Researcher: The target is the putative Se/S carrier protein-like domain-containing protein from an unclassified Veillonella.

Target sequence: MNVFAVDSKKPDTATDKVPQKVLVLFSSYYFADKADKMLGQYKVPHQLMPVPPELSSACGLSIGVQEEYIEEVLRIFEVEKITPSHMYYYEKGKEPTEYVRRSC

Starting minibinder: HLFRLKQLEFSADKGRALFIFERKDTGDRILITYDKNAKLPFQVYDSATDTPETLNSEQGLQFLLDFLAENGIPITPDIQAVIDFIRAQQ

Co-folded model of the target and the binder:
């Protein structure tokens, strides 16, 4: 029996308030779903969300994270073998610009 | 009832929605996305089988309503707002 199964309650969660400065896109629902689960398991603040209409995406789902977490996110993706397709700086009312990973 | 609603994202101004349903005993998910601007507005992803499916507006809404009923998930005001929005686009 899974003692951590929760009734259909909808508690207030941090995901409702996660700032999203970088959007990580995926080539498949498999990767988007896995990314959401793994980032939750590692307790990285993030939000799985529909890709904004300004951006092109193969699967239509993205992970939003604050910029300060993006390097940790990318390390987790390497360990968990999750392949992002593109990443963007995203702000309301501004043209998205592609995020370029800085050197470690 | 096997699934619970884990997350609902809805943007009326962008015409987009995401439902995440999670199976209580396994953690498998059903992801349902809606995009009013897509030729086939609904996508349904079953993580247990890694199976995506696209549906037209009427088929997708019926799937969503059937899924909510089958899993005993009440139609809360948040869910009703999404349903009403989708119907208005039809």
């Amino acid at each position: 029996m899974n003692v951590f199964a929760v009734d259909s309650k909808k508690p207030d969660t941090a995901t409702d308030k996660v700032p999203q400065k970088v959007l990580v896109l995926f080539s498949s629902y498999y990767f988007a779903d896995k990314a959401d689960k793994m980032l939750g398991q590692y307790k990285v603040p993030h939000q799985l969300m529909p890709v904004p209409p300004e951006l092109s995406s193969a699967c239509g789902l993205s992970i939003g994270v604050q910029e300060e977490y993006i390097e940790e996110v990318l390390r987790i993706f390497e360990v968990e073998k999750i392949t992002p397709s593109h990443m963007y700086y995203y702000e309301k009312g501004k043209e998205p610009t592609e995020y370029v990973r800085r050197s470690c | 009832h096997l699934f619970r609603l884990k997350q609902l994202e809805f943007s009326a101004d962008k015409g987009r929605a995401l439902f995440i349903f999670e199976r209580k005993d396994t953690g498998d998910r059903i992801l349902i996305t809606y995009d009013k601007n897509a030729k086939l507005p609904f996508q349904v992803y079953d993580s247990a089988t890694d199976t995506p499916e696209t549906l037209n507006s009427e088929q997708g809404l019926q799937f969503l309503l059937d899924f909510l009923a089958e899993n005993g998930i009440p139609i809360t005001p948040d869910i009703q707002a999404v349903i009403d929005f989708i119907r208005a686009q039809q």

Modeller: All structures and outcomes here are computed predictions, with no binding measurements behind them.

Researcher: The first replacement is L31V, in the binder's third strand, where leucine only grazes the target's Asp33 and Leu61. What happens?

Modeller: It is predicted to be deleterious, so the starting sequence remains the working design. The variant has no reliable bound arrangement. Valine is shorter than leucine and may fail to reach a surface that is already at the limit of contact.

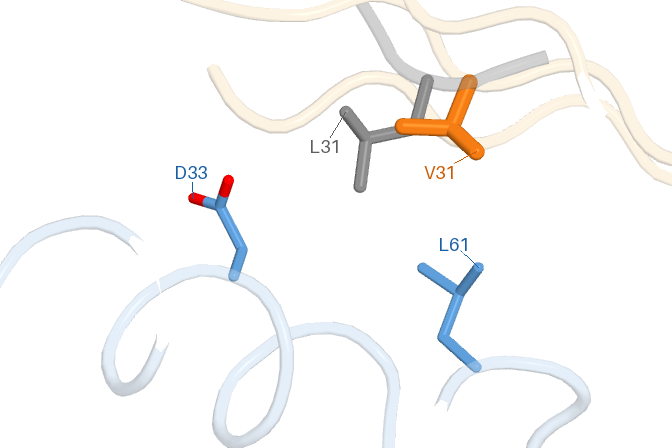
L31V beside target Asp33 and Leu61, with the old side chain in gray, the new one in orange and target residues in blue. These views use one predicted model apiece and draw its polar contacts as dashes; the text counts only contacts that most of the models share.

Researcher: In the binder's fourth strand, Tyr45 rests against target Tyr29. What does Y45L do?

Modeller: The predicted effect is strongly deleterious, and the binder's placement becomes uncertain. Leucine is hydrophobic but lacks a broad, flat ring, which probably suits the aromatic surface of this target helix better.

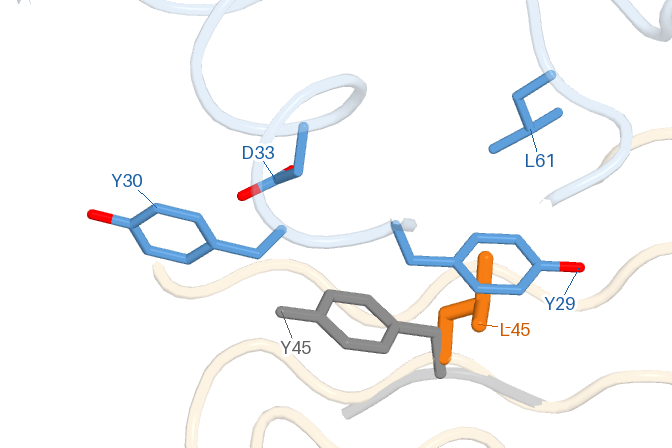
Y45L superimposed on the working design's pose, with target Tyr29, Tyr30, Asp33 and Leu61.

Researcher: And Y45F, at that same contact with target Tyr29?

Modeller: That is predicted to be deleterious too, though less so than leucine, and again no dependable pose emerges. Phenylalanine keeps the ring and drops only the hydroxyl, so the two variants suggest that both parts of the tyrosine contribute.

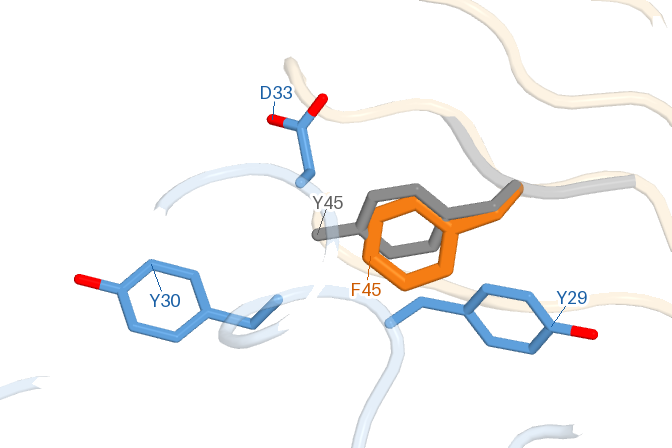
Y45F superimposed on the working design's pose, with target Tyr29, Tyr30 and Asp33.

Researcher: Binder Leu8, in the first strand, makes no lasting contact with the target. How does L8Y fare?

Modeller: It comes out as deleterious in the prediction, with no settled pose. There is no lost target contact to explain this; the larger ring might disturb the binder's own packing.

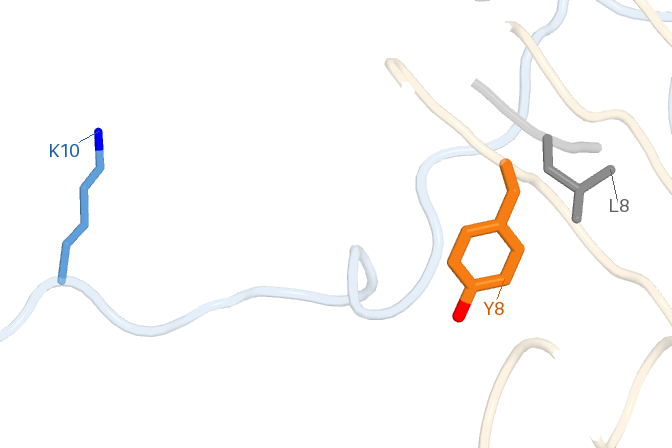
L8Y, shown with target Lys10.

Researcher: S47R changes a binder loop serine that lightly brushes target Asp33 and Lys37. What is the result?

Modeller: A strongly deleterious effect is predicted, and the complex is too uncertain to assign new contacts. Arginine could in principle pair with the aspartate, but it may instead crowd the site or be repelled by the lysine.

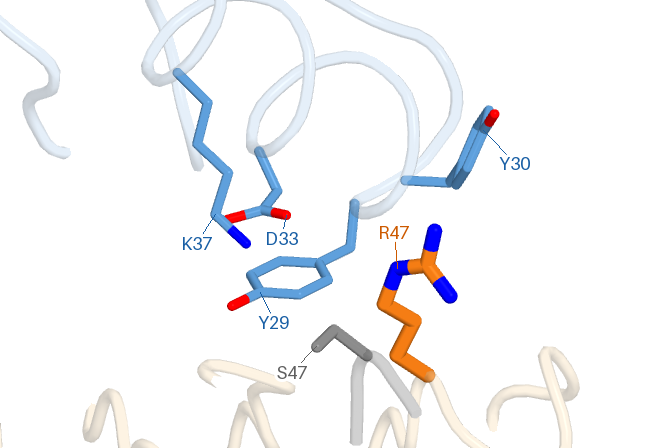
S47R with target Tyr29, Tyr30, Asp33 and Lys37.

Researcher: Gln7, in the binder's first strand, hydrogen bonds to the backbone of target Leu48. What about Q7I?

Modeller: It is predicted to be highly deleterious, leaving the binder without a well-defined position. Isoleucine's side chain cannot form hydrogen bonds, so the replacement probably removes an anchor on the target strand and leaves a polar backbone group without its partner.

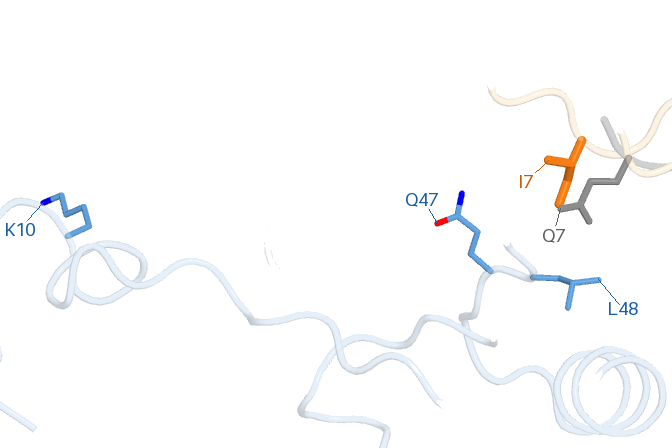
Q7I with target Lys10, Gln47 and Leu48.

Researcher: Take R16W with S47D. Binder Arg16, in the second strand, lies against target Pro50 and Pro53 and hydrogen bonds to the Val51 backbone. Binder Ser47 has its light contact with target Asp33 and Lys37.

Modeller: Together they are predicted to be strongly deleterious, with no trustworthy pose. Tryptophan may be unable to reproduce arginine's backbone bond, and the new aspartate may repel target Asp33. Either replacement could be responsible.

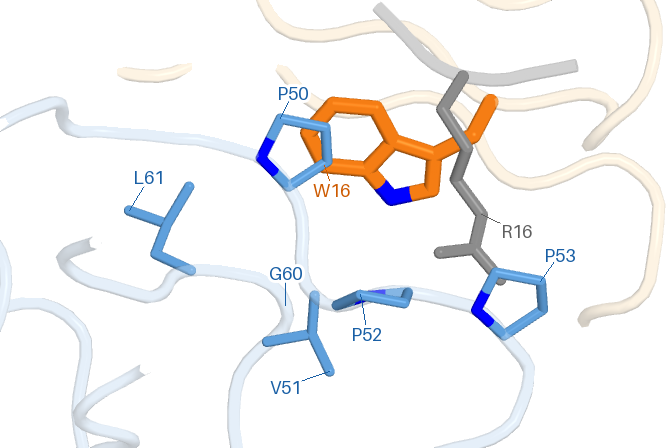
R16W with target Pro50, Val51, Pro52, Pro53, Gly60 and Leu61.

Researcher: A17W and I20Y both fall in the binder's second strand. Ala17 just reaches target Pro50, while Ile20 sits against target Leu48. How does the pair do?

Modeller: The prediction is deleterious, and the bound geometry is unresolved. Two bulky rings may be more than this strand can accommodate, though their separate effects cannot be read from this variant.

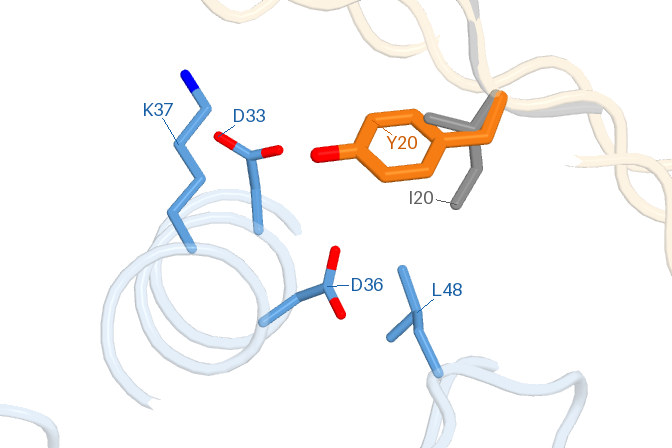
I20Y overlaid on the working design's pose, with target Asp33, Asp36, Lys37 and Leu48.

Researcher: What about L31W with Q43F? Binder Leu31 skims target Asp33 and Leu61, and Gln43, in the binder's fourth strand, both leans on target Tyr29 and hydrogen bonds to it.

Modeller: This variant is predicted to be severely deleterious and cannot be placed reliably. Phenylalanine cannot make the hydrogen bond, and tryptophan may overfill the space between the two proteins. Both are plausible causes.

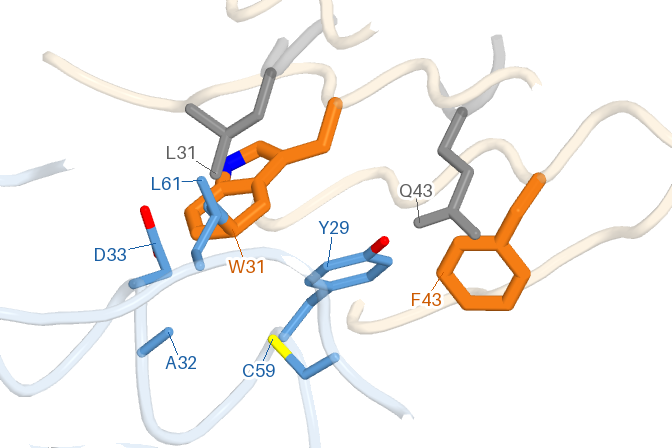
L31W and Q43F with target Tyr29, Ala32, Asp33, Cys59 and Leu61.

Researcher: Next is E9L with L18V. Glu9, in the binder's first strand, hydrogen bonds to target Gln47. Leu18, in its second, nestles among target Leu48, Pro50 and Leu61.

Modeller: A large deleterious effect is predicted, again without a clear pose. Leucine gives up the polar bond, while the shorter valine probably covers less of the hydrophobic patch. The loss cannot be divided between them.

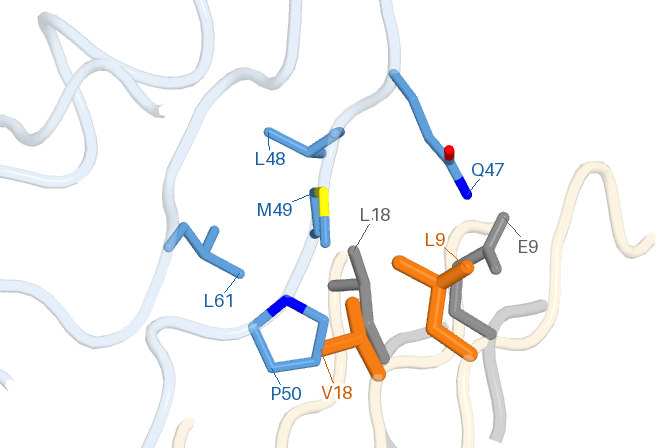
L18V and E9L with target Gln47, Leu48, Met49, Pro50 and Leu61.

Researcher: Q43D replaces the binder glutamine that touches and hydrogen bonds to target Tyr29. What follows?

Modeller: It is predicted to be beneficial, and Q43D enters the working design. Aspartate keeps both interactions with the tyrosine, so the contacts alone do not explain the gain. A charged carboxylate may accept a hydrogen bond from the hydroxyl more readily, and the shorter side chain has less flexibility to lose.

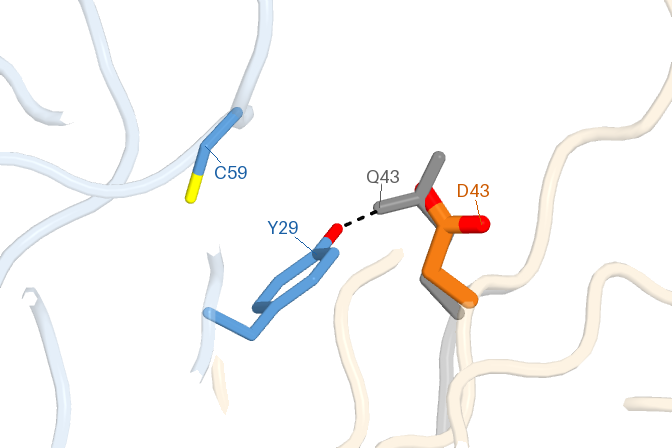
Q43D with target Tyr29 and Cys59.

Researcher: With Asp43 in the binder, what does L8Y do? Its Leu8 still has no consistent target partner.

Modeller: Against this working design, it is predicted to be strongly deleterious, and the pose is uncertain. Tyrosine loses in both backgrounds, which hints that leucine serves the binder's own structure here.

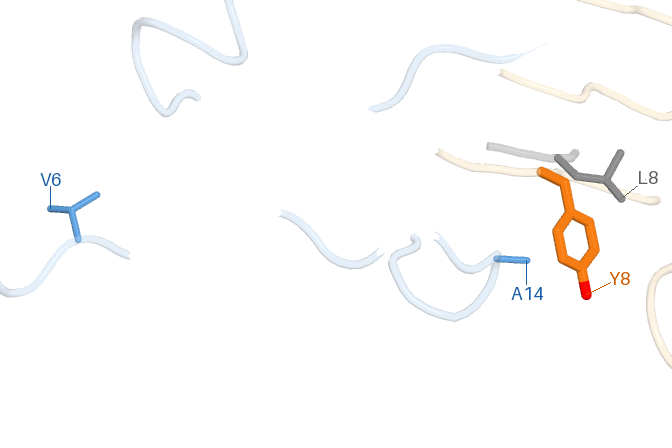
L8Y, shown with target Val6 and Ala14.

Researcher: Ala12, in a binder loop, also lacks a stable contact with the target. How does A12Y compare?

Modeller: The replacement is predicted to be deleterious. Tyrosine finds no regular partner on the target either, so the interface offers no explanation. A large ring might alter the loop's preferred shape.

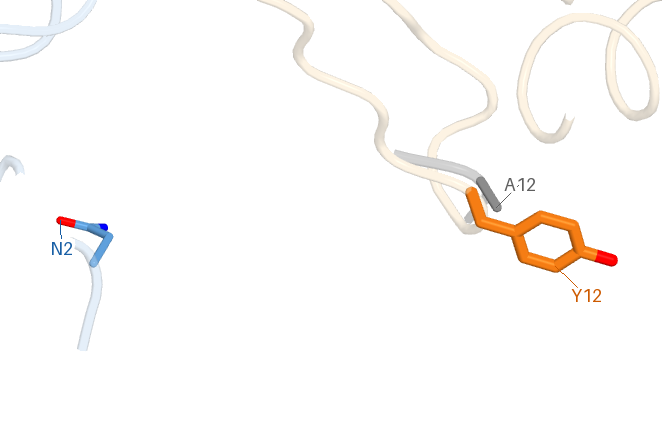
A12Y, shown with target Asn2.

Researcher: In the working design, the binder's loop residue Lys14 lies against target Pro53 and hydrogen bonds to target Tyr90. What does K14D do?

Modeller: The prediction is strongly beneficial, so the working design now carries K14D along with Q43D. Aspartate keeps the proline contact and exchanges the tyrosine bond for a salt bridge with target Lys92. The likely reason is charge complementarity: an acid suits the neighborhood of that lysine better than another positive group does.

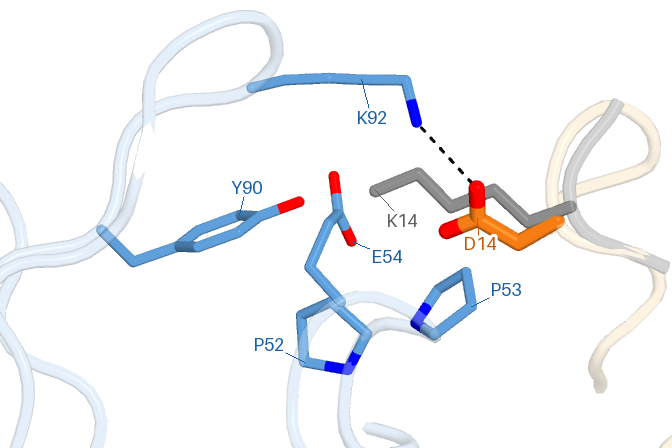
K14D with target Pro52, Pro53, Glu54, Tyr90 and Lys92.

Researcher: Consider P52L with F67M. Pro52, in the binder's fifth strand, contacts target Tyr29, while Phe67, in its first helix, has no persistent target contact.

Modeller: The pair is predicted to be beneficial, and both join the working design. Binder Leu52 still meets target Tyr29, and the methionine makes no steady contact. Elsewhere, binder Thr33 gains a hydrogen bond to target Tyr29, and binder Leu31 settles against target Asp33. On the other hand, binder Leu18 loses contact with target Met49, and binder Asp14 comes near the like-charged target Glu54. The sheet may fit better around the tyrosine, but neither replacement can be credited alone.

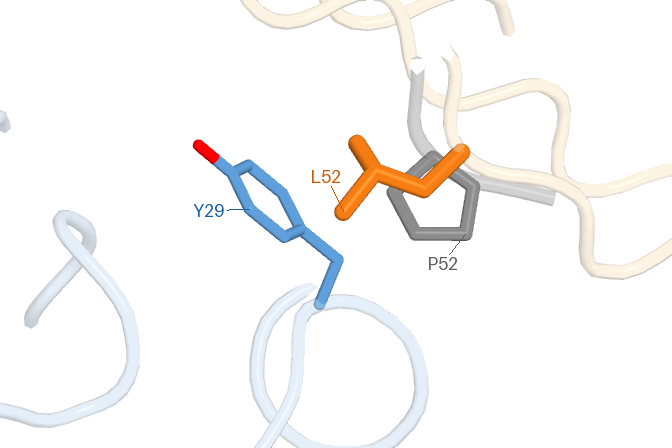
P52L with target Tyr29.

Researcher: What about A17W by itself, where the binder's alanine makes only glancing contact with target Pro50?

Modeller: It is predicted to be deleterious. Tryptophan still only grazes the proline, and the binder shifts on the target. The added bulk seems to disturb the fit without providing useful packing.

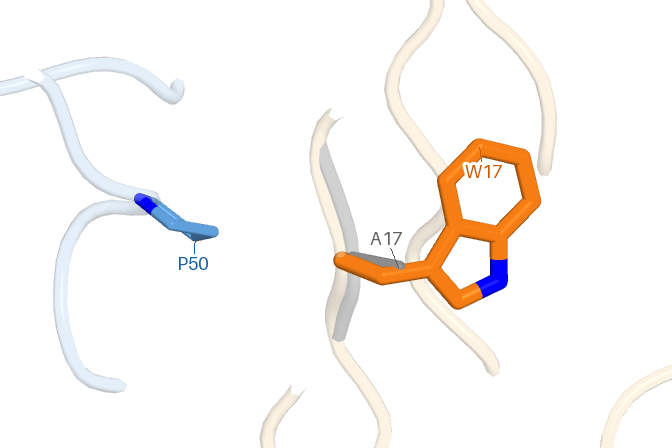
A17W with target Pro50, the earlier binder superimposed on the new pose.

Researcher: Now R16F with R29S. Binder Arg16 holds target Pro50, Pro53 and the Val51 backbone. Arg29, in the binder's third strand, forms salt bridges with target Asp33 and Asp36 and lies along target Lys37.

Modeller: A deleterious result is predicted. Phenylalanine retains only the Pro50 contact, and serine hydrogen bonds to target Asp33 and Lys37 in place of the salt bridges. Binder Lys6 now pairs with target Asp36 and binder Ser47 bonds to target Lys37, while binder Leu31 loses its packing against target Asp33. The new polar contacts apparently fail to make up for what the two arginines provide together.

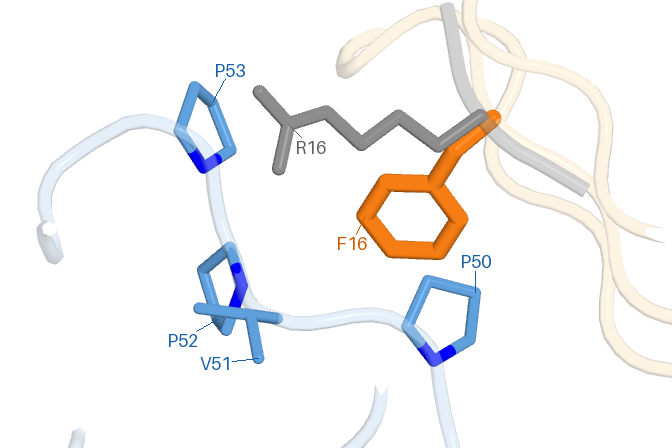
R16F with target Pro50, Val51, Pro52 and Pro53.

Researcher: R16I replaces that same Arg16, this time with L18M at the binder leucine touching target Leu48, Pro50 and Leu61. How does it compare?

Modeller: It is predicted to be neutral, and the working design stays as it is. Isoleucine touches only target Pro50, whereas methionine keeps leucine's partners and adds target Met49. Nearby packing rearranges: binder Glu9 moves its packing from target Gln47 to Pro50, binder Leu31 gains target Leu61, and binder Tyr45 loses target Asp33. Binder Arg29 also brings its charge near target Lys37. Wider hydrophobic coverage may offset the lost arginine contacts, though neither replacement is seen alone.

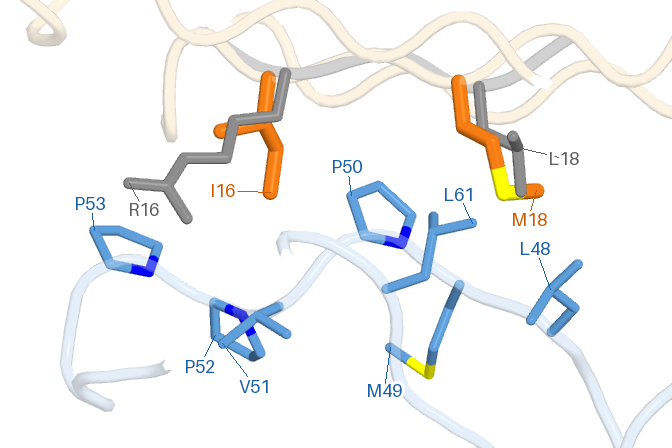
L18M and R16I with the target stretch from Leu48 to Pro53 and target Leu61.

Researcher: What of D14I with R29K? Binder Asp14 touches target Pro53 and pairs with Lys92, close to Glu54. Binder Arg29 bridges target Asp33 and Asp36 and rests on Lys37.

Modeller: The combination is predicted to be strongly deleterious. Isoleucine keeps only the proline contact, while lysine preserves both salt bridges but no longer packs against target Lys37. Binder Gly27 loses its backbone hydrogen bond to that same residue, and binder Leu31 and Tyr45 lose their packing against target Asp33 and Tyr30, respectively. New contacts from binder Lys6 to target Asp36 and binder Glu9 to target Pro50 do not compensate. Losing the bridge to target Lys92 probably matters, given K14D, but R29K may contribute too.

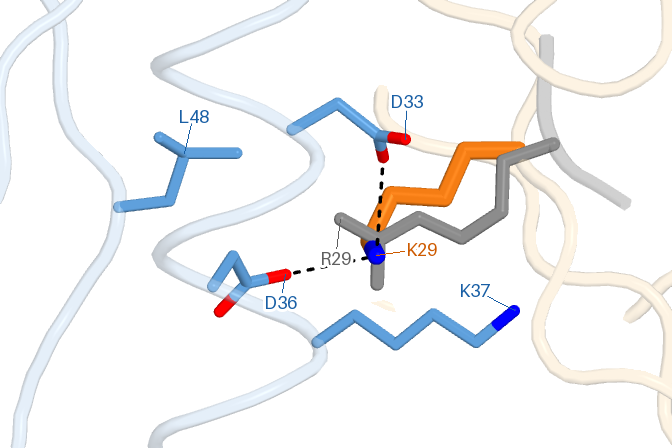
R29K with target Asp33, Asp36, Lys37 and Leu48.

Researcher: Which design ranks best overall?

Modeller: The one carrying K14D, Q43D, P52L and F67M. Together these replacements are predicted to be strongly beneficial relative to the start, and the interface is modelled with confidence.

Its sequence: HLFRLKQLEFSADDGRALFIFERKDTGDRILITYDKNAKLPFDVYDSATDTLETLNSEQGLQFLLDMLAENGIPITPDIQAVIDFIRAQQ

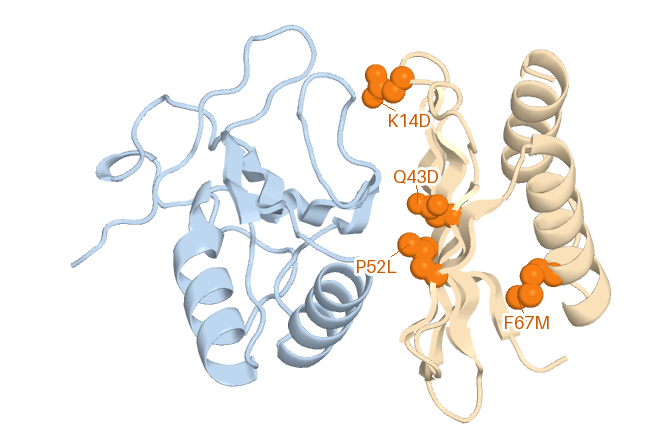
The whole final complex, with the target in pale blue, the binder in pale orange and side chains that differ from the start as orange spheres.

Researcher: What does this target want from a binder?

Modeller: The predictions favor aspartate at two binder positions: 14, to pair with target Lys92, and 43, to hydrogen bond with target Tyr29. Each is supported by a single replacement. Around that target tyrosine they also favor binder Tyr45, with both ring and hydroxyl, accompanied in the best design by Thr33 and Leu52, although the leucine is only assessed together with Met67.

Along the target strand, they favor a hydrogen-bonding side chain such as binder Gln7 for the backbone of target Leu48. Evidence for its neighbors comes from paired replacements and is less certain: a polar binder Glu9 for target Gln47, an aliphatic binder Ile20, and leucine or perhaps methionine at binder position 18 over the hydrophobic patch. The same caution applies to binder Arg16 against the target's proline-rich loop, where isoleucine is tolerated alongside Met18, and to binder Arg29 across target Asp33 and Asp36.

The predictions disfavor shortening binder Leu31 to valine, placing arginine at binder position 47, and removing the polar groups of binder Gln7 or Tyr45. They also weigh against large aromatic rings at binder positions 8, 12 and 17, where extra bulk brings no modelled gain in contact.